# Interface substitutions in a minibinder against a Bacillota PIN domain-containing protein

Target, a PIN domain-containing protein (possibly one domain of it): MIITIDVSAAVEVVMGRPKQKKIIDILEKAEWIIAPSLYIYEASNVMWKYNILQKYPVEDLLHKIRHMIEMVDQFIKAEDLYEEAIPLACKLKHPTYDIMYLVVSRRKNATLVTLDSKLIDIAQKLDIPVAAIDE

Starting minibinder, 77 residues: NIFTDMLRLWRKFLFELLLNGSSPESEAKLAALTAKRNAVLALKAQNGDDPDAPEVVEESRKLAAEIEAAIERYRAQ

Here is the predicted structure of the unmutated complex.
Amino acid sequence: MIITIDVSAAVEVVMGRPKQKKIIDILEKAEWIIAPSLYIYEASNVMWKYNILQKYPVEDLLHKIRHMIEMVDQFIKAEDLYEEAIPLACKLKHPTYDIMYLVVSRRKNATLVTLDSKLIDIAQKLDIPVAAIDE
Amino acid sequence: NIFTDMLRLWRKFLFELLLNGSSPESEAKLAALTAKRNAVLALKAQNGDDPDAPEVVEESRKLAAEIEAAIERYRAQ
Repeated sequence: MIITIDVSAAVEVVMGRPKQKKIIDILEKAEWIIAPSLYIYEASNVMWKYNILQKYPVEDLLHKIRHMIEMVDQFIKAEDLYEEAIPLACKLKHPTYDIMYLVVSRRKNATLVTLDSKLIDIAQKLDIPVAAIDE
Repeated sequence: NIFTDMLRLWRKFLFELLLNGSSPESEAKLAALTAKRNAVLALKAQNGDDPDAPEVVEESRKLAAEIEAAIERYRAQ
């Protein structure tokens, strides 16, 4: 099984949040884990929020984002995605950030792993498989 | 294939550290194994992204054994 992971799922794992074990159980079965390069920018901003809002030390946040990056086997660069993502985003009237993840998933026939309900909703409209993490 | 098995073992080690806690020693071991994993990924890319290329299979087998040993050592602590 090929998996596309987003930052919401990866943060749950590295921060030890309630759905950590369910997501790990899914990720351990993957043959290949992919994400758009945007993932790194989003992850960096989330780590910044943990410092600003919860006072996590910068060293700890650097360790956490390193693990978030390491669990992804292949990043797909924006130069390979924008030509497909922009028309789809315009058609759906939805920002391209989420569409990048869906384009990556569709190209590789990957199952999406995410906790973001908006991304799940769009994936379902596009018939992109989403892993069951609820409960 | 042995390449996929190696990747799954590496993830298993990472996730064990995340679930059960880590030490400077276990983090250093994970970092060393990650560098070797990245070398195997580069080797695969050099061989047409073929996980079954002989060089990739051989290096994956060696690394999988190292990761299994690291997991056993970590669990014994």

The site combines a largely nonpolar helical patch (target Val13, Val14, Ile24 and Leu27), a loop and strand running from Ala30 to Ile33, and a polar flank bearing His63, His67, Glu70 and Asp73. The binder faces it with helices 1 and 2.

All structures and effects are computational predictions, with no laboratory measurement behind them. Each mutant is built from, and compared with, the parent, meaning the best design so far.

## 1. R11D/T34Y

Under R11D/T34Y, predicted affinity falls sharply. In the parent, Arg11 of helix 1 hydrogen-bonds to the target's Ala30 backbone, lies against Ile33 and forms a salt bridge with Asp73, while Thr34 of helix 2 meets target Glu70. The mutant cannot be placed reliably, so its contacts are unknown. A short, negative side chain facing target Asp73 is a plausible cause, although the bulky tyrosine may contribute. The parent is kept.

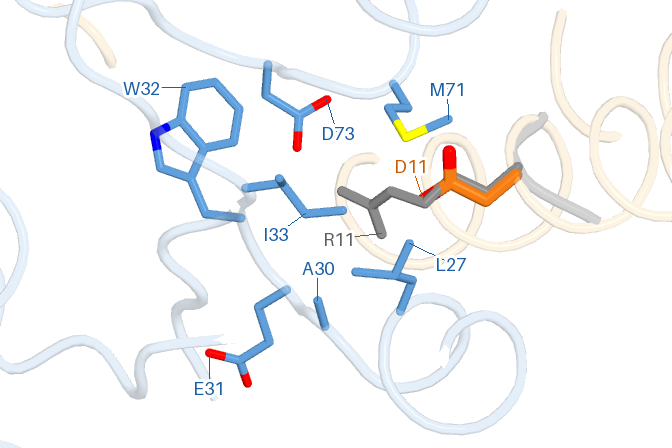
R11D, overlaid on the parent's pose near target Ala30, Ile33 and Asp73, with the old side chain gray, the new one orange and target residues blue. These views use one predicted model apiece and draw its polar contacts as dashes; the text counts only contacts that most of the models share.

## 2. L7F/R8Y

Against the parent, L7F/R8Y is predicted to be far worse. In helix 1, Arg8 hydrogen-bonds to the target backbone at Lys29 and Ala30, whereas tyrosine only grazes Glu28. Binder Phe7 keeps target Trp32 and adds Asp73, but binder Thr4 and Leu41 lose their contacts. Missing backbone bonds and crowding may both matter. Neither substitution is retained.

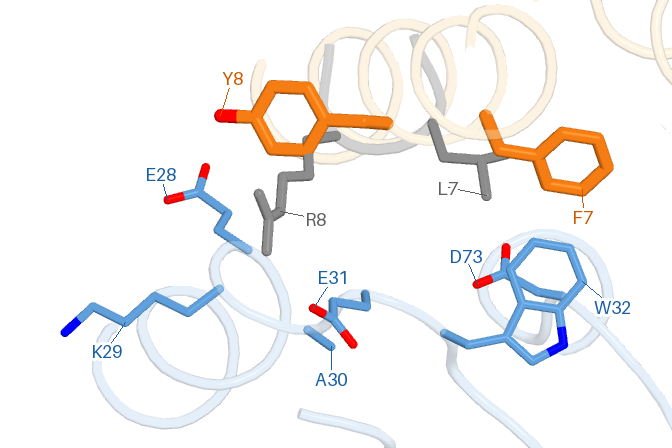
L7F/R8Y beside target Glu28, Lys29, Ala30 and Trp32.

## 3. L14V/L18Y/L19R

For L14V/L18Y/L19R, the predicted outcome is a large loss of affinity. Locally, the contacts look favorable: binder Val14 still meets target His67, binder Tyr18 hydrogen-bonds to target His67 and Gln20, and binder Arg19 forms salt bridges with target Asp25 and Glu28. At the other end of helix 1, however, Phe3, Thr4 and Leu7 disengage from target Glu31 and Trp32, suggesting that the helix sits differently. The parent stands.

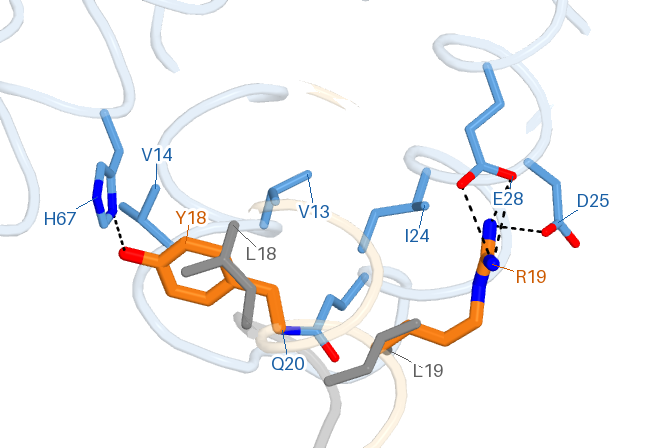
L18Y/L19R near target Val13, Gln20, Asp25, Glu28 and His67.

## 4. R8K/L30H/R37H

With R8K/L30H/R37H, modelled binding is weakened. Binder Lys8 rests against target Glu31 without arginine's backbone bonds. In helix 2, position 30 remains marginal, His37 loses arginine's bond to the target Glu70 backbone, and Glu27 no longer bonds to target His67. Lost hydrogen bonding is the likely cost, and the mutant is dropped.

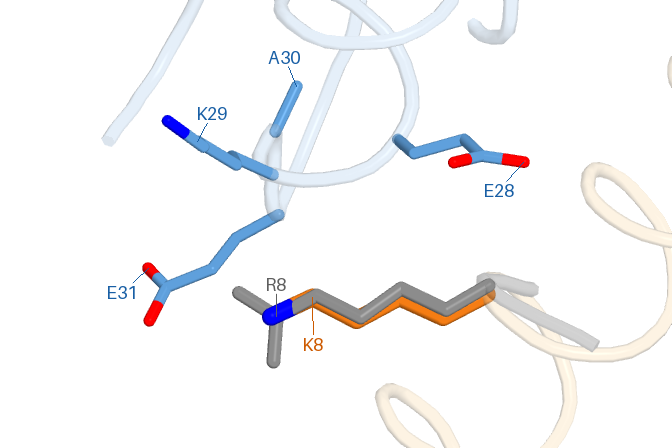
R8K beside target Lys29, Ala30 and Glu31.

## 5. F3I/F15D

The binder is changed by F3I/F15D, and severe impairment of binding is predicted. Binder Phe15 covers target Val13, Ile24, Leu27 and Glu28; aspartate keeps only the Ile24 packing and brings a like charge close to Glu28. Binder Ile3 also gives up phenylalanine's contact with target Trp32. Repulsion and reduced nonpolar burial probably combine. The parent is unchanged.

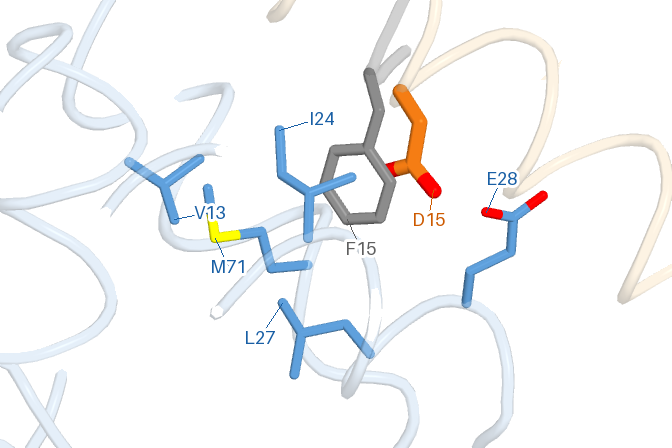
F15D among target Val13, Ile24, Leu27 and Glu28.

## 6. T4V/L41I

Calculations indicate that T4V/L41I favors complex formation. Position 4 in helix 1 still touches target Glu31, and position 41 in helix 2 still touches target Trp32, so the contacts do not explain the gain. Both changes are modest: a hydroxyl becomes a methyl, and a branch point moves. This mutant becomes the parent.

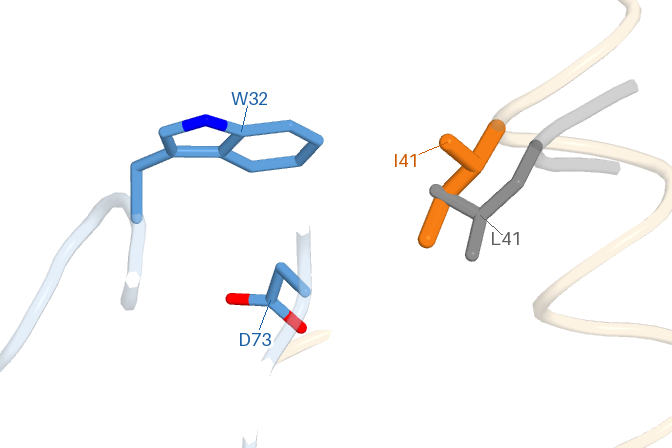
L41I beside target Trp32 and Asp73.

## 7. F15L/I41Y

Under F15L/I41Y, predicted affinity goes down. Binder Leu15 retains most of phenylalanine's packing but misses target Val13. Binder Tyr41 stays on target Trp32 and adds a hydrogen bond to Asp73, yet binder Arg8 loses its bonds to the target backbone, and binder Arg11 its packing against target Ala30. Those losses may outweigh the new bond. The mutant is set aside.

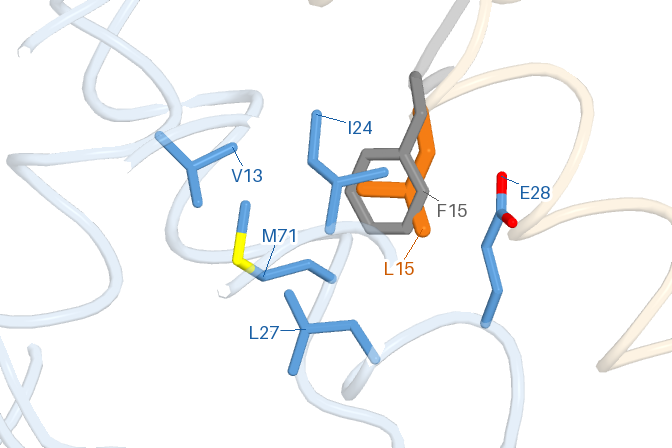
F15L facing target Val13, Ile24, Leu27 and Glu28.

## 8. R8Q/F15L/L18I

Relative to the parent, R8Q/F15L/L18I is predicted to be better. Binder Gln8 preserves the bonds to the target Lys29 and Ala30 backbone, which therefore need no positive charge. Binder Leu15 again misses target Val13, but isoleucine at 18 reaches target Val13, Val14 and His67, where leucine meets only His67. Binder Arg11 also gains a bond to the target Leu27 backbone.

F15L occurs in both this mutant and mutant 7, so its companions appear decisive; Ile18 may cover surface that the smaller residue leaves open. All three substitutions are carried forward.

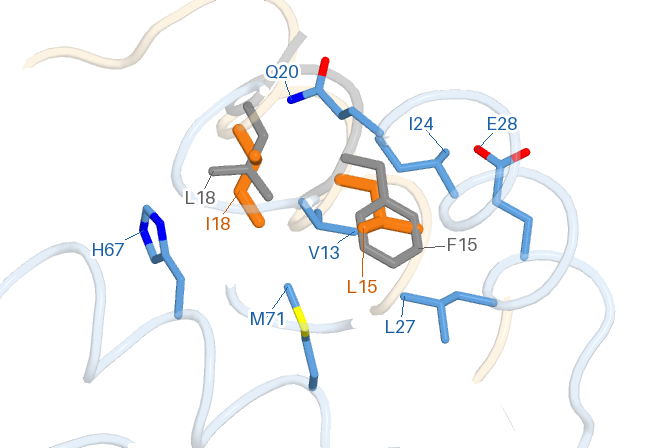
F15L/L18I among target Val13, Ile24, Leu27 and His67.

## 9. V4Q/I18T/I41L

For V4Q/I18T/I41L, the prediction is a loss of affinity. Binder Gln4 adds a hydrogen bond to the target Glu31 backbone, binder Thr18 trades packing against target His67 for a hydrogen bond, and binder Leu41 stays on target Trp32. Meanwhile, binder Gln8 releases target Lys29. The new bonds may not repay the cost of stripping water from polar groups. The parent is retained.

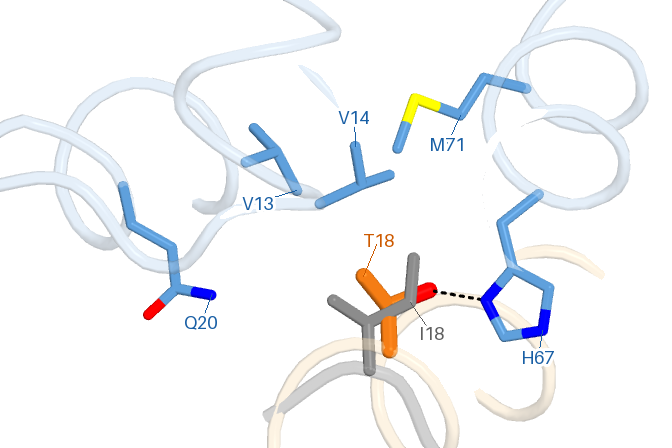
I18T near target Val13, Val14 and His67.

## 10. W10Y/L19E

With W10Y/L19E, computed binding is improved. Both helix 1 positions touch less of the target: tyrosine only brushes the Glu70 that tryptophan lies against, and glutamate keeps Ile24 but leaves Gln20. Binder Leu7 and Ile41 gain contact with target Asp73, perhaps through a small resettling, though the contacts offer no clear explanation. This is the new parent.

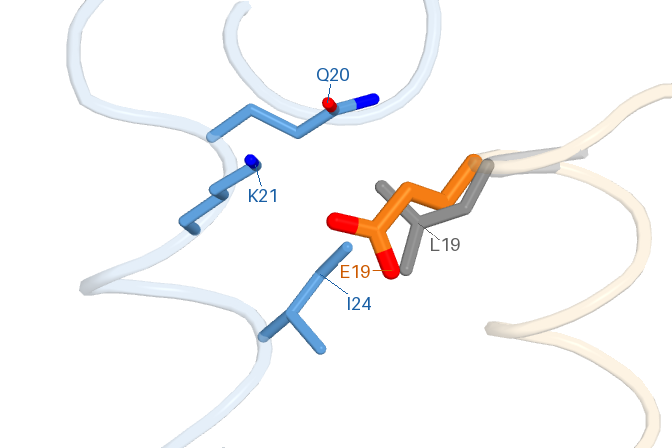
L19E beside target Gln20, Lys21 and Ile24.

## 11. Q8R/E19I

The binder is changed by Q8R/E19I, with essentially no net effect expected on binding. Arginine makes the same bonds as glutamine to the target Lys29 and Ala30 backbone, and isoleucine meets target Ile24 as glutamate does. Both positions seem tolerant of a change in charge, unless opposing effects cancel. The parent keeps Gln8 and Glu19.

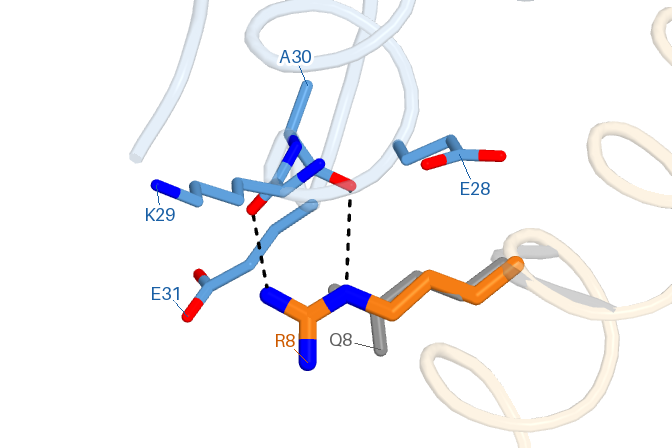
Q8R alongside target Glu28, Lys29, Ala30 and Glu31.

## 12. L7F/T34L

Calculations indicate that L7F/T34L disfavors complex formation. Binder Leu34 still touches target Glu70 but lacks the hydroxyl through which this parent's threonine bonds to it. Binder Phe7 keeps leucine's partners, target Trp32 and Asp73, while binder Phe3 loses Trp32 and binder Gln8 loses target Lys29. The larger ring may displace its neighbors. Neither change is adopted.

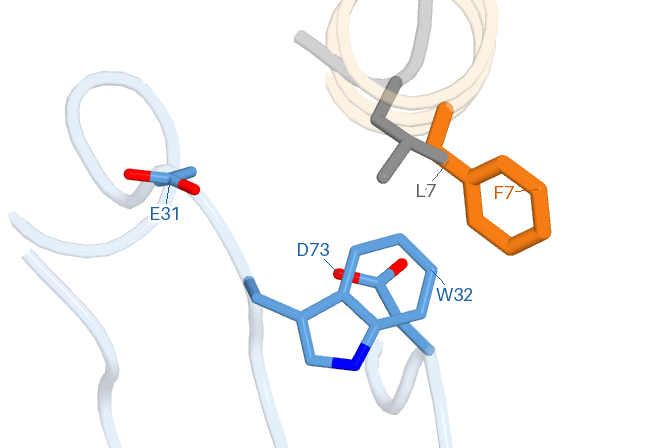
L7F near target Glu31, Trp32 and Asp73.

## 13. L15A/E19P/R37L

Under L15A/E19P/R37L, predicted affinity drops steeply. Binder Ala15 no longer reaches target Ile24 or Leu27, and proline, which tends to disrupt helices, also leaves Ile24. Binder Leu37 cannot replace arginine's bond to the target Glu70 backbone or its salt bridge with Asp73. Any of these losses could contribute, and the parent stays.

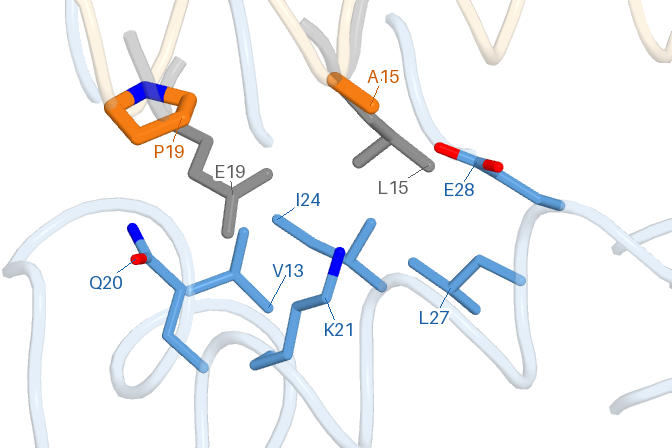
L15A/E19P facing target Gln20, Ile24, Leu27 and Glu28.

## 14. F3Y/L14K/I41L

Compared with the parent, F3Y/L14K/I41L is computed to be much worse. Binder Leu14 nestles among target His67, Glu70 and Met71; lysine exchanges that packing for a bond to the Glu70 backbone. Binder Tyr3 and Leu7 lose target Trp32, and binder Leu7 and Leu41 lose target Asp73. Poorer packing in both regions probably accounts for the decline. The mutant is discarded.

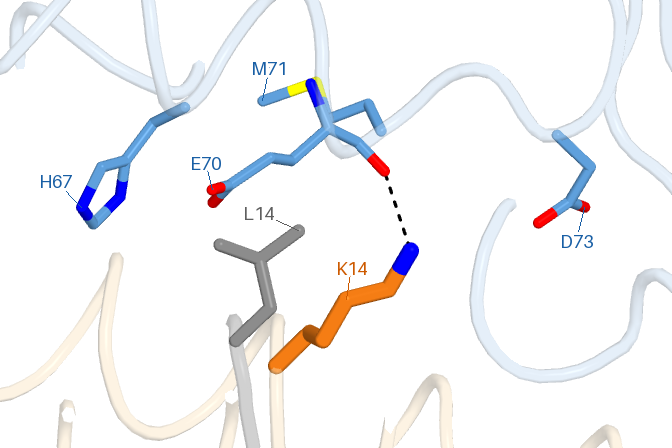
L14K among target His67, Glu70 and Met71.

## 15. I18L/E19K/R37H

For I18L/E19K/R37H, a large loss of affinity is predicted. Binder Leu18 keeps target His67 but withdraws from Val13 and Val14, suggesting that side-chain shape matters here. Binder Lys19 still meets target Ile24. Binder His37 hydrogen-bonds to target Asp73, but without arginine's salt bridge or its bond to the Glu70 backbone. Positions 18 and 37 are the likelier causes, though neither is isolated. The parent is kept.

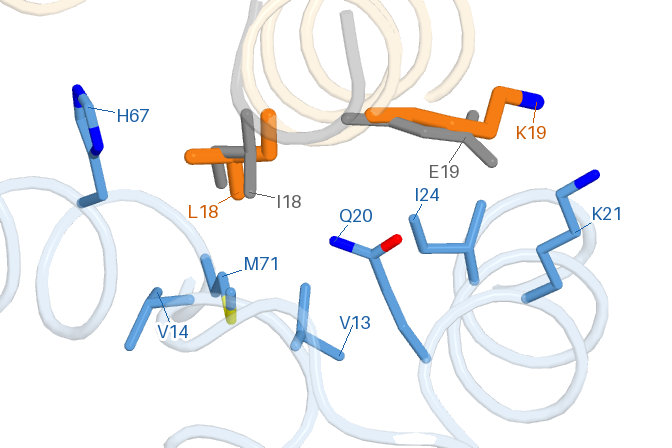
I18L/E19K near target Val13, Val14, Ile24 and His67.

## 16. L7F/E27L

With L7F/E27L, modelled binding is weakened. In helix 2, Glu27 hydrogen-bonds to target His63 and His67, which leucine merely skims. Binder Phe7 retains target Trp32 and Asp73, but as in mutant 12, binder Gln8 loses target Lys29 and binder Arg11 loses packing against target Ala30. The recurrence points toward the phenylalanine, although the missing histidine bonds may also count. The parent is not replaced.

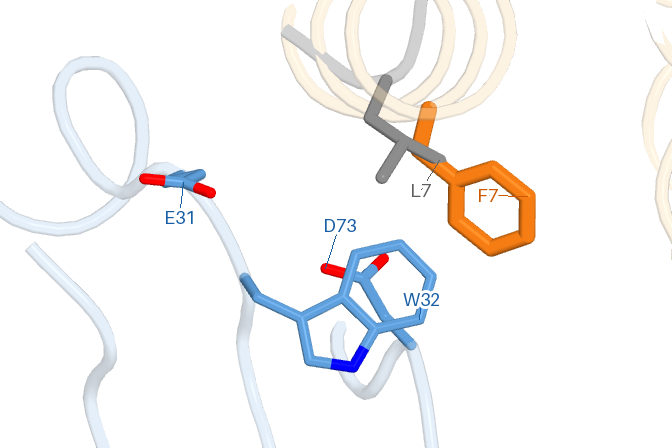
L7F beside target Glu31, Trp32 and Asp73.

## The best design and what the target favors

Mutant 10 is the best design overall. It carries T4V/R8Q/W10Y/F15L/L18I/L19E/L41I, has a confidently modelled interface, and is predicted to bind far better than the start.

Final sequence: NIFVDMLQLYRKFLLELIENGSSPESEAKLAALTAKRNAVIALKAQNGDDPDAPEVVEESRKLAAEIEAAIERYRAQ

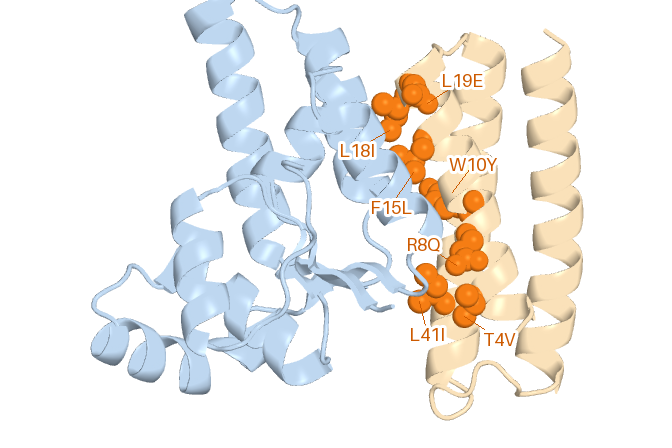
The final complex, with the target pale blue, the binder pale orange and side chains that differ from the start as orange spheres.

Because every mutant combines substitutions, preferences at single positions are inferences. The predictions favor a nonpolar face on helix 1: Leu14 against target His67 and Met71, Leu15 against target Ile24 and Leu27, and Ile18 against target Val13 and Val14. Binder Phe3, Val4, Leu7 and Ile41 form a second cluster around target Glu31 and Trp32.

They also favor well-placed polar groups. Binder Arg11 and Arg37 each bond to the target backbone and pair with its Asp73, while glutamine or arginine at binder position 8 donates hydrogen bonds to the target backbone at Lys29 and Ala30. Binder Glu27 suits the target's histidines, and binder Thr34 its Glu70. Binder position 19 appears more permissive, accepting glutamate or isoleucine.

The predictions disfavor designs that replace either interface arginine, put charge at binder position 14 or 15, shrink 15 to alanine, or introduce proline into helix 1. Aromatic rings at binder positions 7, 8, 18, 34 and 41 likewise occur only in poorer mutants. An added hydrogen bond or salt bridge is not expected to help when existing packing or bonds to the target backbone are lost in exchange.